Researcher: The target is the PAN domain of G-type lectin S-receptor-like serine/threonine-protein kinase B120 from Arabidopsis thaliana.

Target sequence: CERNISVGEDEFLTLKSVKLPDFEIPEHNLVDPEDCRERCLRNCSCNAYSLVGGIGCMIWNQDLVDLQQFEAGGSSLHIRLA

Starting antibody Fv: VH: QVQLQQSGPRLVRPSQTLSLTCAISGDSVNKDYSVWSWIRQSPSRGLEWLGRTAYYKQFYNYYAVSVKSRITVNPDTSRNQFTLQLNSVTPEDTALYYCARELVTEDGGVYFGYWGQGTLVTVSS VL: QSALTQPASVSGSPGQSITISCTGTSSNIGRHNFGSWYQQHPDKAPKVLLYDVSKRPSGVSSRFSGSKSGNTASLTISGLQAEDQADYHCSSLASGQQRVFGGGTKLTVL

In silico complex, binder last:
Amino acid sequence: CERNISVGEDEFLTLKSVKLPDFEIPEHNLVDPEDCRERCLRNCSCNAYSLVGGIGCMIWNQDLVDLQQFEAGGSSLHIRLA
Amino acid sequence: QVQLQQSGPRLVRPSQTLSLTCAISGDSVNKDYSVWSWIRQSPSRGLEWLGRTAYYKQFYNYYAVSVKSRITVNPDTSRNQFTLQLNSVTPEDTALYYCARELVTEDGGVYFGYWGQGTLVTVSS
Amino acid sequence: QSALTQPASVSGSPGQSITISCTGTSSNIGRHNFGSWYQQHPDKAPKVLLYDVSKRPSGVSSRFSGSKSGNTASLTISGLQAEDQADYHCSSLASGQQRVFGGGTKLTVL
């Protein structure tokens, strides 16, 4: 996977308080936000990641399906920008 | 308001299996993003996390390295409870056992927000 | 041989401030901001005071504050009161989904 030369501080858009999409790929051994983010960046197919406490890192390698936003609760979802 | 009520035997013989139950009221054991843990406390070891089951579309279990060969945490959705099984106990497993619910923070962390009342288990001949 | 190191005891007088330290490693306290603190009175279950280093749940007095520097987290109790006499435990998430605790600190209010 080729690195993003733009050095993306804005590599991800964060949506708060969401119901996470279907078809997550668990990476549960990763419990640190930066490890989860890096796992997604190193996988060219990764479109989003979320670190869910107690569960661990989750990534999505396809279009995001069945995403909903709650008024409160839920999780933060970090969506990869082009 | 979540409440955790523990039950189980207080005396277990060495080499047998310790089994404890934590009944949940005020929420479901299979609520998405819920995390349910067992913790024990002894004078010599302090607080010691043993393991947890967590629900997101299915149950995922993780156990403390120190006990992973002997422990099972079992959720039971029909009774809204989760159990601890610890096999092959020795007197060093004598402790005050707690169940707890871990609360998930928006940044991805956890903390033990709700605790059961505690069950003192003695492992002795 | 707790994964996190706390002093065994601390003491203070009513009205004073005290700080309890919790030292871990770059794999836990130093890796992220997911440390928590618990108060435990005799014969009671622990009660959370702080999560994510410094955040207080509803109902916890603002006299309790937290911080972290490097691999060491700190709990500070200001305006010490008699009812603060208790055991205090730190905790952190660690790699491989592990949760670790300190050995506990007995606070005596003189």

Modeller: None of these binders has been made or assayed, so every structure and binding effect is a prediction.

Researcher: With each chain numbered sequentially, the first trial is VH Val35Gln, in CDR-H1. What happens?

Modeller: It is predicted to impair binding, though with some doubt, so the starting design remains the incumbent. Valine rests against target Gly54. Glutamine keeps that contact and adds a hydrogen bond to the glycine's backbone, so the contacts do not explain the likely loss.

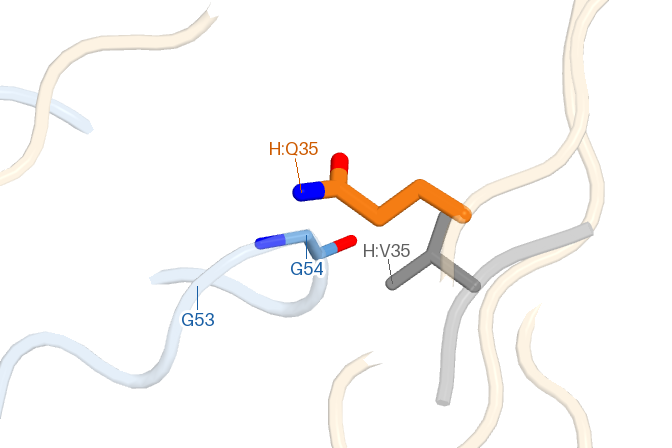
VH Val35Gln beside target Gly53 and Gly54, with the old side chain gray, the new one orange and target residues blue. Each close-up shows one of several predicted models, with close polar atoms joined by dashes; the text counts only contacts that most of the models share.

Researcher: What about VH Arg52Thr, in CDR-H2?

Modeller: This is expected to be a stronger binder and becomes the incumbent. Arginine hydrogen-bonds to the backbone of target Gly54, whereas threonine makes no lasting contact. Nearby, VH Ala54 now meets target Ile55 and VH Tyr62 bonds to target His28, although VL Gln97 lets go of target His28 and Val31. Removing a long, charged side chain may let its neighbours settle closer.

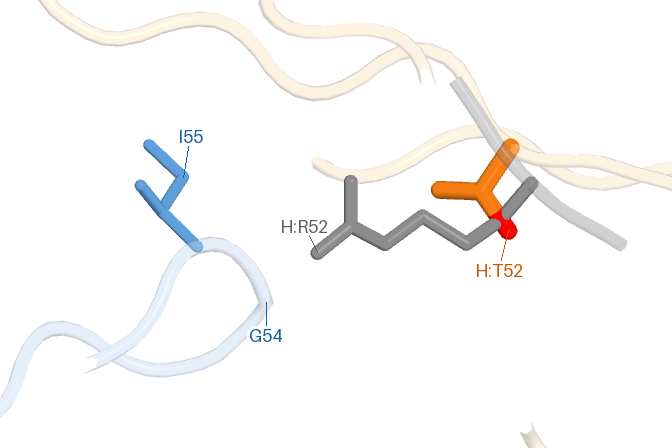
VH Arg52Thr with target Gly54 and Ile55.

Researcher: And VL His32Arg, in CDR-L1?

Modeller: Affinity is expected to stay about the same, and the incumbent stands. Both side chains only graze target Val31 and Asp32, and the added positive charge forms no salt bridge with the aspartate.

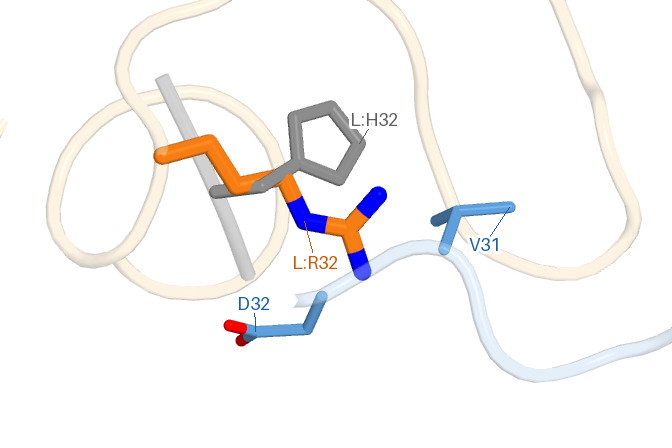
VL His32Arg with target Val31 and Asp32.

Researcher: How does VL Gln97Asn, in CDR-L3, fare?

Modeller: It is predicted to improve binding and is carried forward. In the incumbent, glutamine lies against target Ile55 and hydrogen-bonds to its backbone. Asparagine keeps that bond, adds one to the backbone of target His28 and touches target Val31. The shorter amide seems better placed to bridge these stretches of backbone. Elsewhere, VH Gly108 gains a backbone bond with target Leu51.

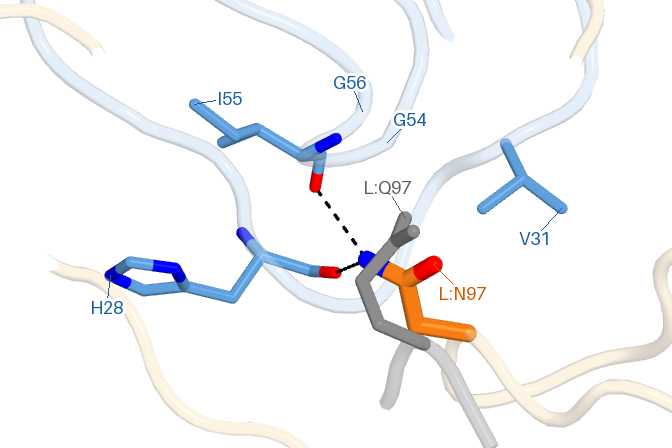
VL Gln97Asn among target His28, Val31 and Ile55.

Researcher: What does VH Glu106Tyr do in CDR-H3?

Modeller: It is expected to reduce affinity, so glutamate stays. Glutamate hydrogen-bonds to both the backbone and side chain of target Ser17, while its own backbone pairs with that of target Ser76. Tyrosine offers only a hydrogen bond to Ser76. A carboxylate can accept several bonds at once, which probably suits this polar patch better than a bulky ring does.

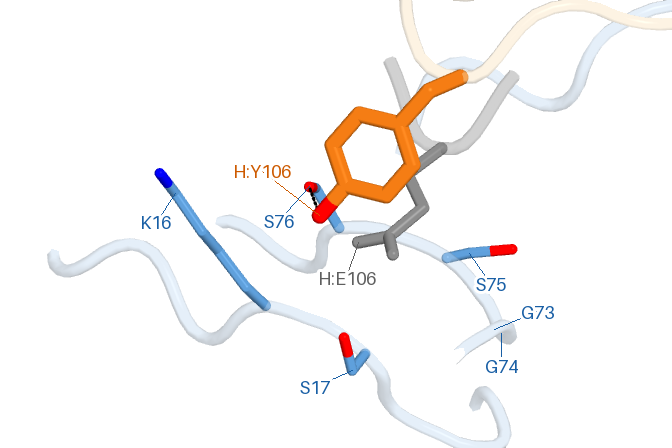
VH Glu106Tyr near target Ser17 and Gly73 through Ser76.

Researcher: Suppose VH Asp107Tyr and VH Gly109Ser, in CDR-H3, come together with VL Asn97Phe?

Modeller: That design is expected to be a much weaker binder and is dropped. At VH 107, a hydrogen bond to target Ser76 gives way to glancing contact with target Pro33 and Leu51. VH 109 loses its faint touch on target Gly53. VL Phe97 lies against target Val31, Gly54 and Ile55, but its ring cannot make asparagine's bonds to the target backbone. Lost hydrogen bonds are a plausible cause, though no single edit can be blamed.

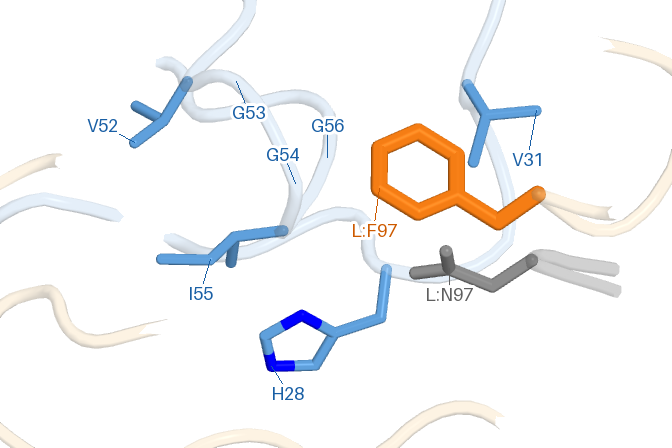
VL Asn97Phe among target His28, Val31, Gly54 and Ile55.

Researcher: What follows from VL Gly96Asn, in CDR-L3?

Modeller: It is predicted to impair binding slightly, and glycine is retained. Either residue just brushes target Asn29, so the local contacts give no explanation. Farther away, VH Tyr33 loses its bond to target Ser75 and VH Glu106 loosens its hold on target Ser17.

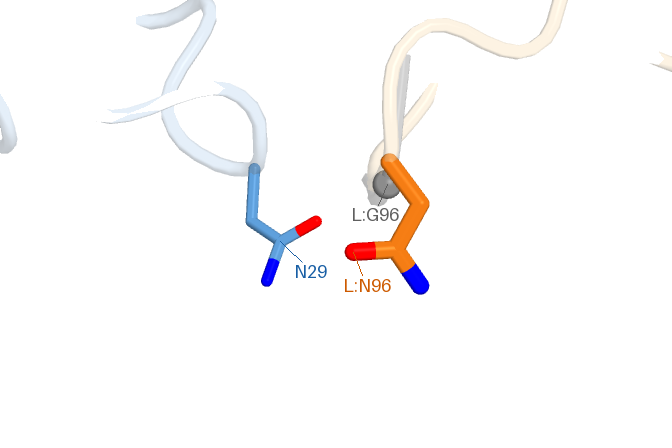
VL Gly96Asn beside target Asn29.

Researcher: And VH Lys57Tyr, in CDR-H2?

Modeller: This edit is expected to reduce affinity and is not kept. Lysine forms salt bridges with target Asp22 and Glu24, while tyrosine leans on target Lys19 instead. VH Tyr33 and Tyr56 gain bonds to the target backbone, but these apparently cannot make up for the lost charge pairing.

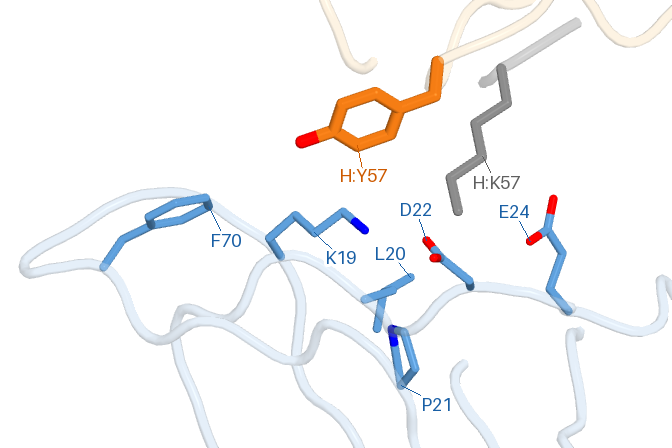
VH Lys57Tyr with target Lys19, Asp22 and Glu24.

Researcher: How about VH Gly108Asp, in CDR-H3?

Modeller: Binding is predicted to be essentially unchanged, so the incumbent holds. Glycine's backbone hydrogen bond with target Leu51 is replaced by aspartate packing against the same residue. VH Tyr56 and Lys57 gain bonds to the backbone of target Leu20, while VH Glu106 loses its bonds to target Ser17. The gains and losses may cancel.

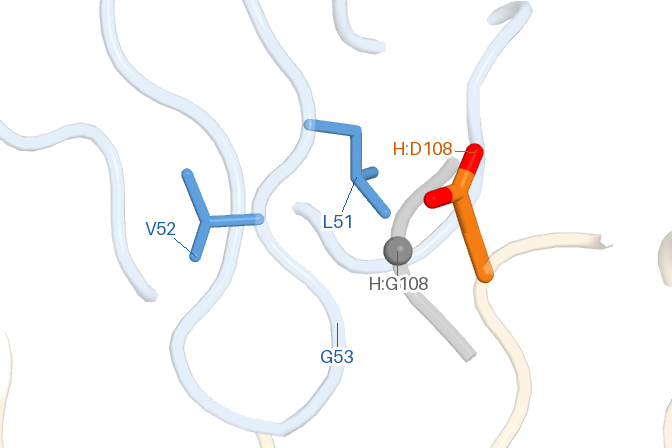
VH Gly108Asp alongside target Leu51, Val52 and Gly53.

Researcher: What is the effect of VL Arg31Tyr, in CDR-L1?

Modeller: The variant is expected to be a weaker binder and is set aside. Arginine lies against target Asp32 and forms a salt bridge with target Asp35. Tyrosine touches target Val31 and Asp32 and hydrogen-bonds to Asp35. Those contacts do not clearly explain the loss. Perhaps the rigid ring shifts the fit, since VH Asp107 also loses its bond to target Ser76.

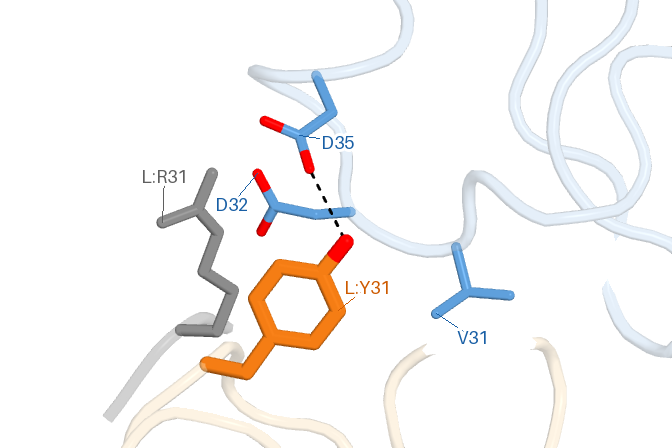
VL Arg31Tyr with target Val31, Asp32 and Asp35.

Researcher: Next, VH Ala54Tyr and VH Tyr60Val, in CDR-H2, are combined with VL Gly96Tyr. What results?

Modeller: Together they are predicted to impair binding severely, and none is kept. VH Tyr60 spreads across target Pro26, His28, Ile55 and Met58, and valine holds on to none of them. VH Tyr54 keeps alanine's contact with target Ile55 and adds a bond to His28, while VL Tyr96 meets target Asn29 more fully than glycine does. Uncovering that largely hydrophobic patch is a likely cost, but the trial does not isolate it.

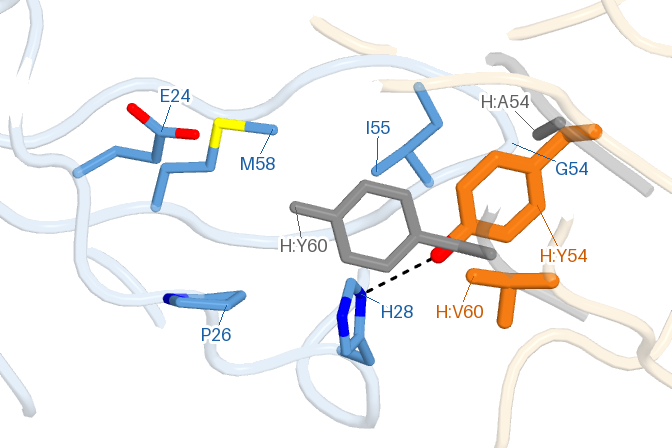
VH Tyr60Val and VH Ala54Tyr around target Pro26, His28, Ile55 and Met58.

Researcher: Back in CDR-L1, what about VL Arg31Ser?

Modeller: It is expected to leave affinity about where it is, and the incumbent stays. Serine still sits against target Asp32 but gives up the salt bridge to Asp35. That suggests the bridge adds little overall, and that tyrosine's penalty here comes from its bulk or shape more than from lost charge.

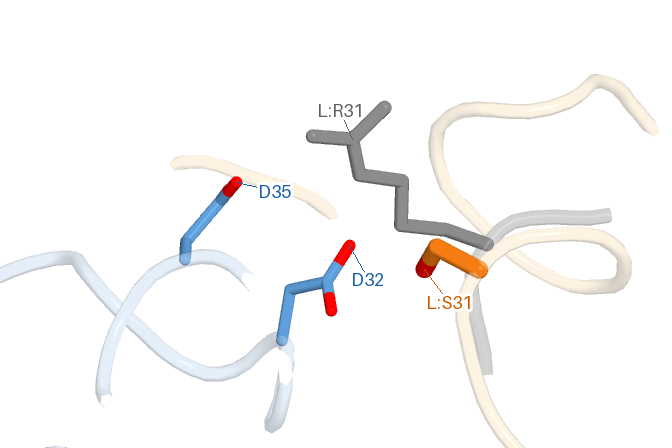
VL Arg31Ser with target Asp32 and Asp35.

Researcher: And if VL Arg31Ser comes with VH Val104Thr in CDR-H3 and VL Gln98Asn in CDR-L3?

Modeller: This set is expected to enhance affinity slightly and becomes the incumbent. VH Thr104 rests on target Gly53, as the similarly shaped valine does. VL Ser31 lacks the salt bridge and only skims target Asp32, and neither amide at VL 98 has a persistent target contact. VH Glu106 gains a bond to the backbone of target Gly73, which may help. Serine alone is about neutral, so the gain presumably involves the other edits or their combination.

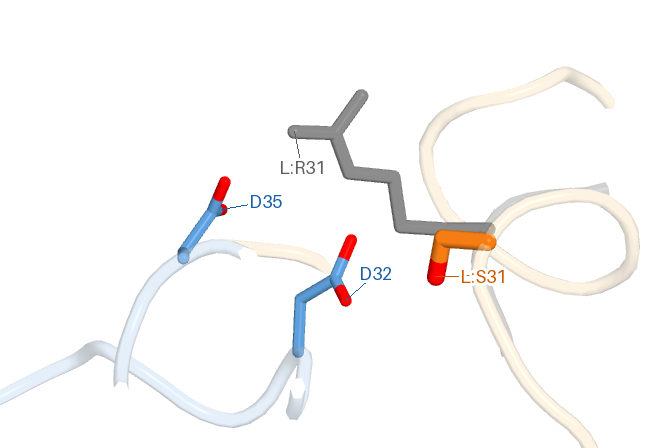
VL Arg31Ser beside target Asp32 and Asp35.

Researcher: What happens with the reversions VL Ser31Arg and VL Asn97Gln, plus VL Arg99Met in CDR-L3?

Modeller: They are predicted to impair binding, so the incumbent is unchanged. VL Arg31 forms salt bridges with target Asp32 and Asp35. VL Gln97 bonds to the backbone of target His28 in place of Ile55, and VL Met99 loses arginine's light touch on target Gly54. The result agrees with the earlier preference for VL Asn97, although the edits cannot be separated.

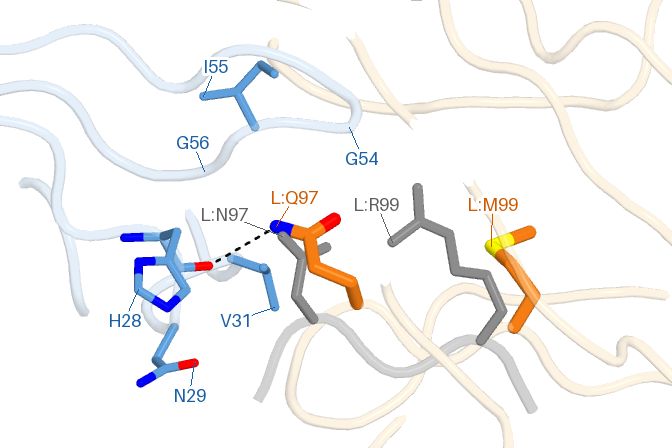
VL Asn97Gln and VL Arg99Met near target His28, Val31, Gly54 and Ile55.

Researcher: How do VH Tyr60Gln, VH Gly108Tyr and VL His32Tyr do together?

Modeller: The result is expected to be a far weaker binder and is discarded. VH Gln60 hydrogen-bonds to target His28 but gives up the ring's broad packing, including Pro26, Ile55 and Met58. The new tyrosines replace marginal contacts: VH Tyr108 lies on target Pro33 and Leu51 and bonds to His78, and VL Tyr32 meets target Asp32. Removing VH Tyr60 again accompanies a large loss, which suggests the ring matters, though it is never changed alone.

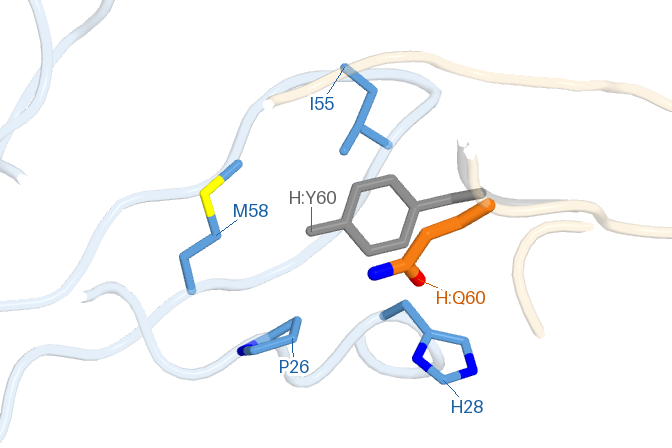
VH Tyr60Gln with target Pro26, His28, Ile55 and Met58.

Researcher: Which design is best overall?

Modeller: The one carrying VH Arg52Thr and Val104Thr with VL Arg31Ser, Gln97Asn and Gln98Asn. It is expected to be a much stronger binder than the start, and its interface is predicted with moderate confidence.

Final sequence: VH: QVQLQQSGPRLVRPSQTLSLTCAISGDSVNKDYSVWSWIRQSPSRGLEWLGTTAYYKQFYNYYAVSVKSRITVNPDTSRNQFTLQLNSVTPEDTALYYCARELTTEDGGVYFGYWGQGTLVTVSS VL: QSALTQPASVSGSPGQSITISCTGTSSNIGSHNFGSWYQQHPDKAPKVLLYDVSKRPSGVSSRFSGSKSGNTASLTISGLQAEDQADYHCSSLASGNNRVFGGGTKLTVL

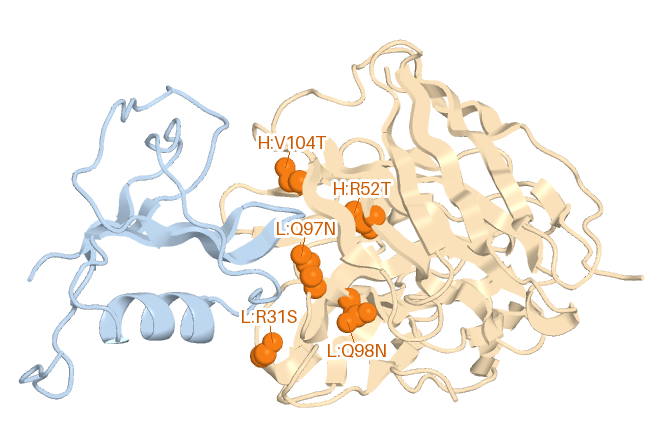
The final complex, with the target pale blue, the binder pale orange and side chains that differ from the start as orange spheres.

Researcher: So what does this target want from a binder?

Modeller: The predictions favor a positive charge at VH 57 facing target Asp22 and Glu24, a carboxylate at VH 106 for target Ser17, and a short amide at VL 97 reaching the backbone of target Ile55. At VH 52 they prefer compact threonine to arginine. Single edits support each of these choices. Combined edits also point to an aromatic ring at VH 60, over target Pro26, His28, Ile55 and Met58.

At VL 31, serine serves about as well as arginine, but tyrosine is disfavored. The predictions argue against trading the polar anchors for aromatic rings and, mildly, against asparagine in place of VL Gly96. They also give reason to distrust an added hydrogen bond or salt bridge on its own, since several designs gain one and are still predicted to bind more weakly.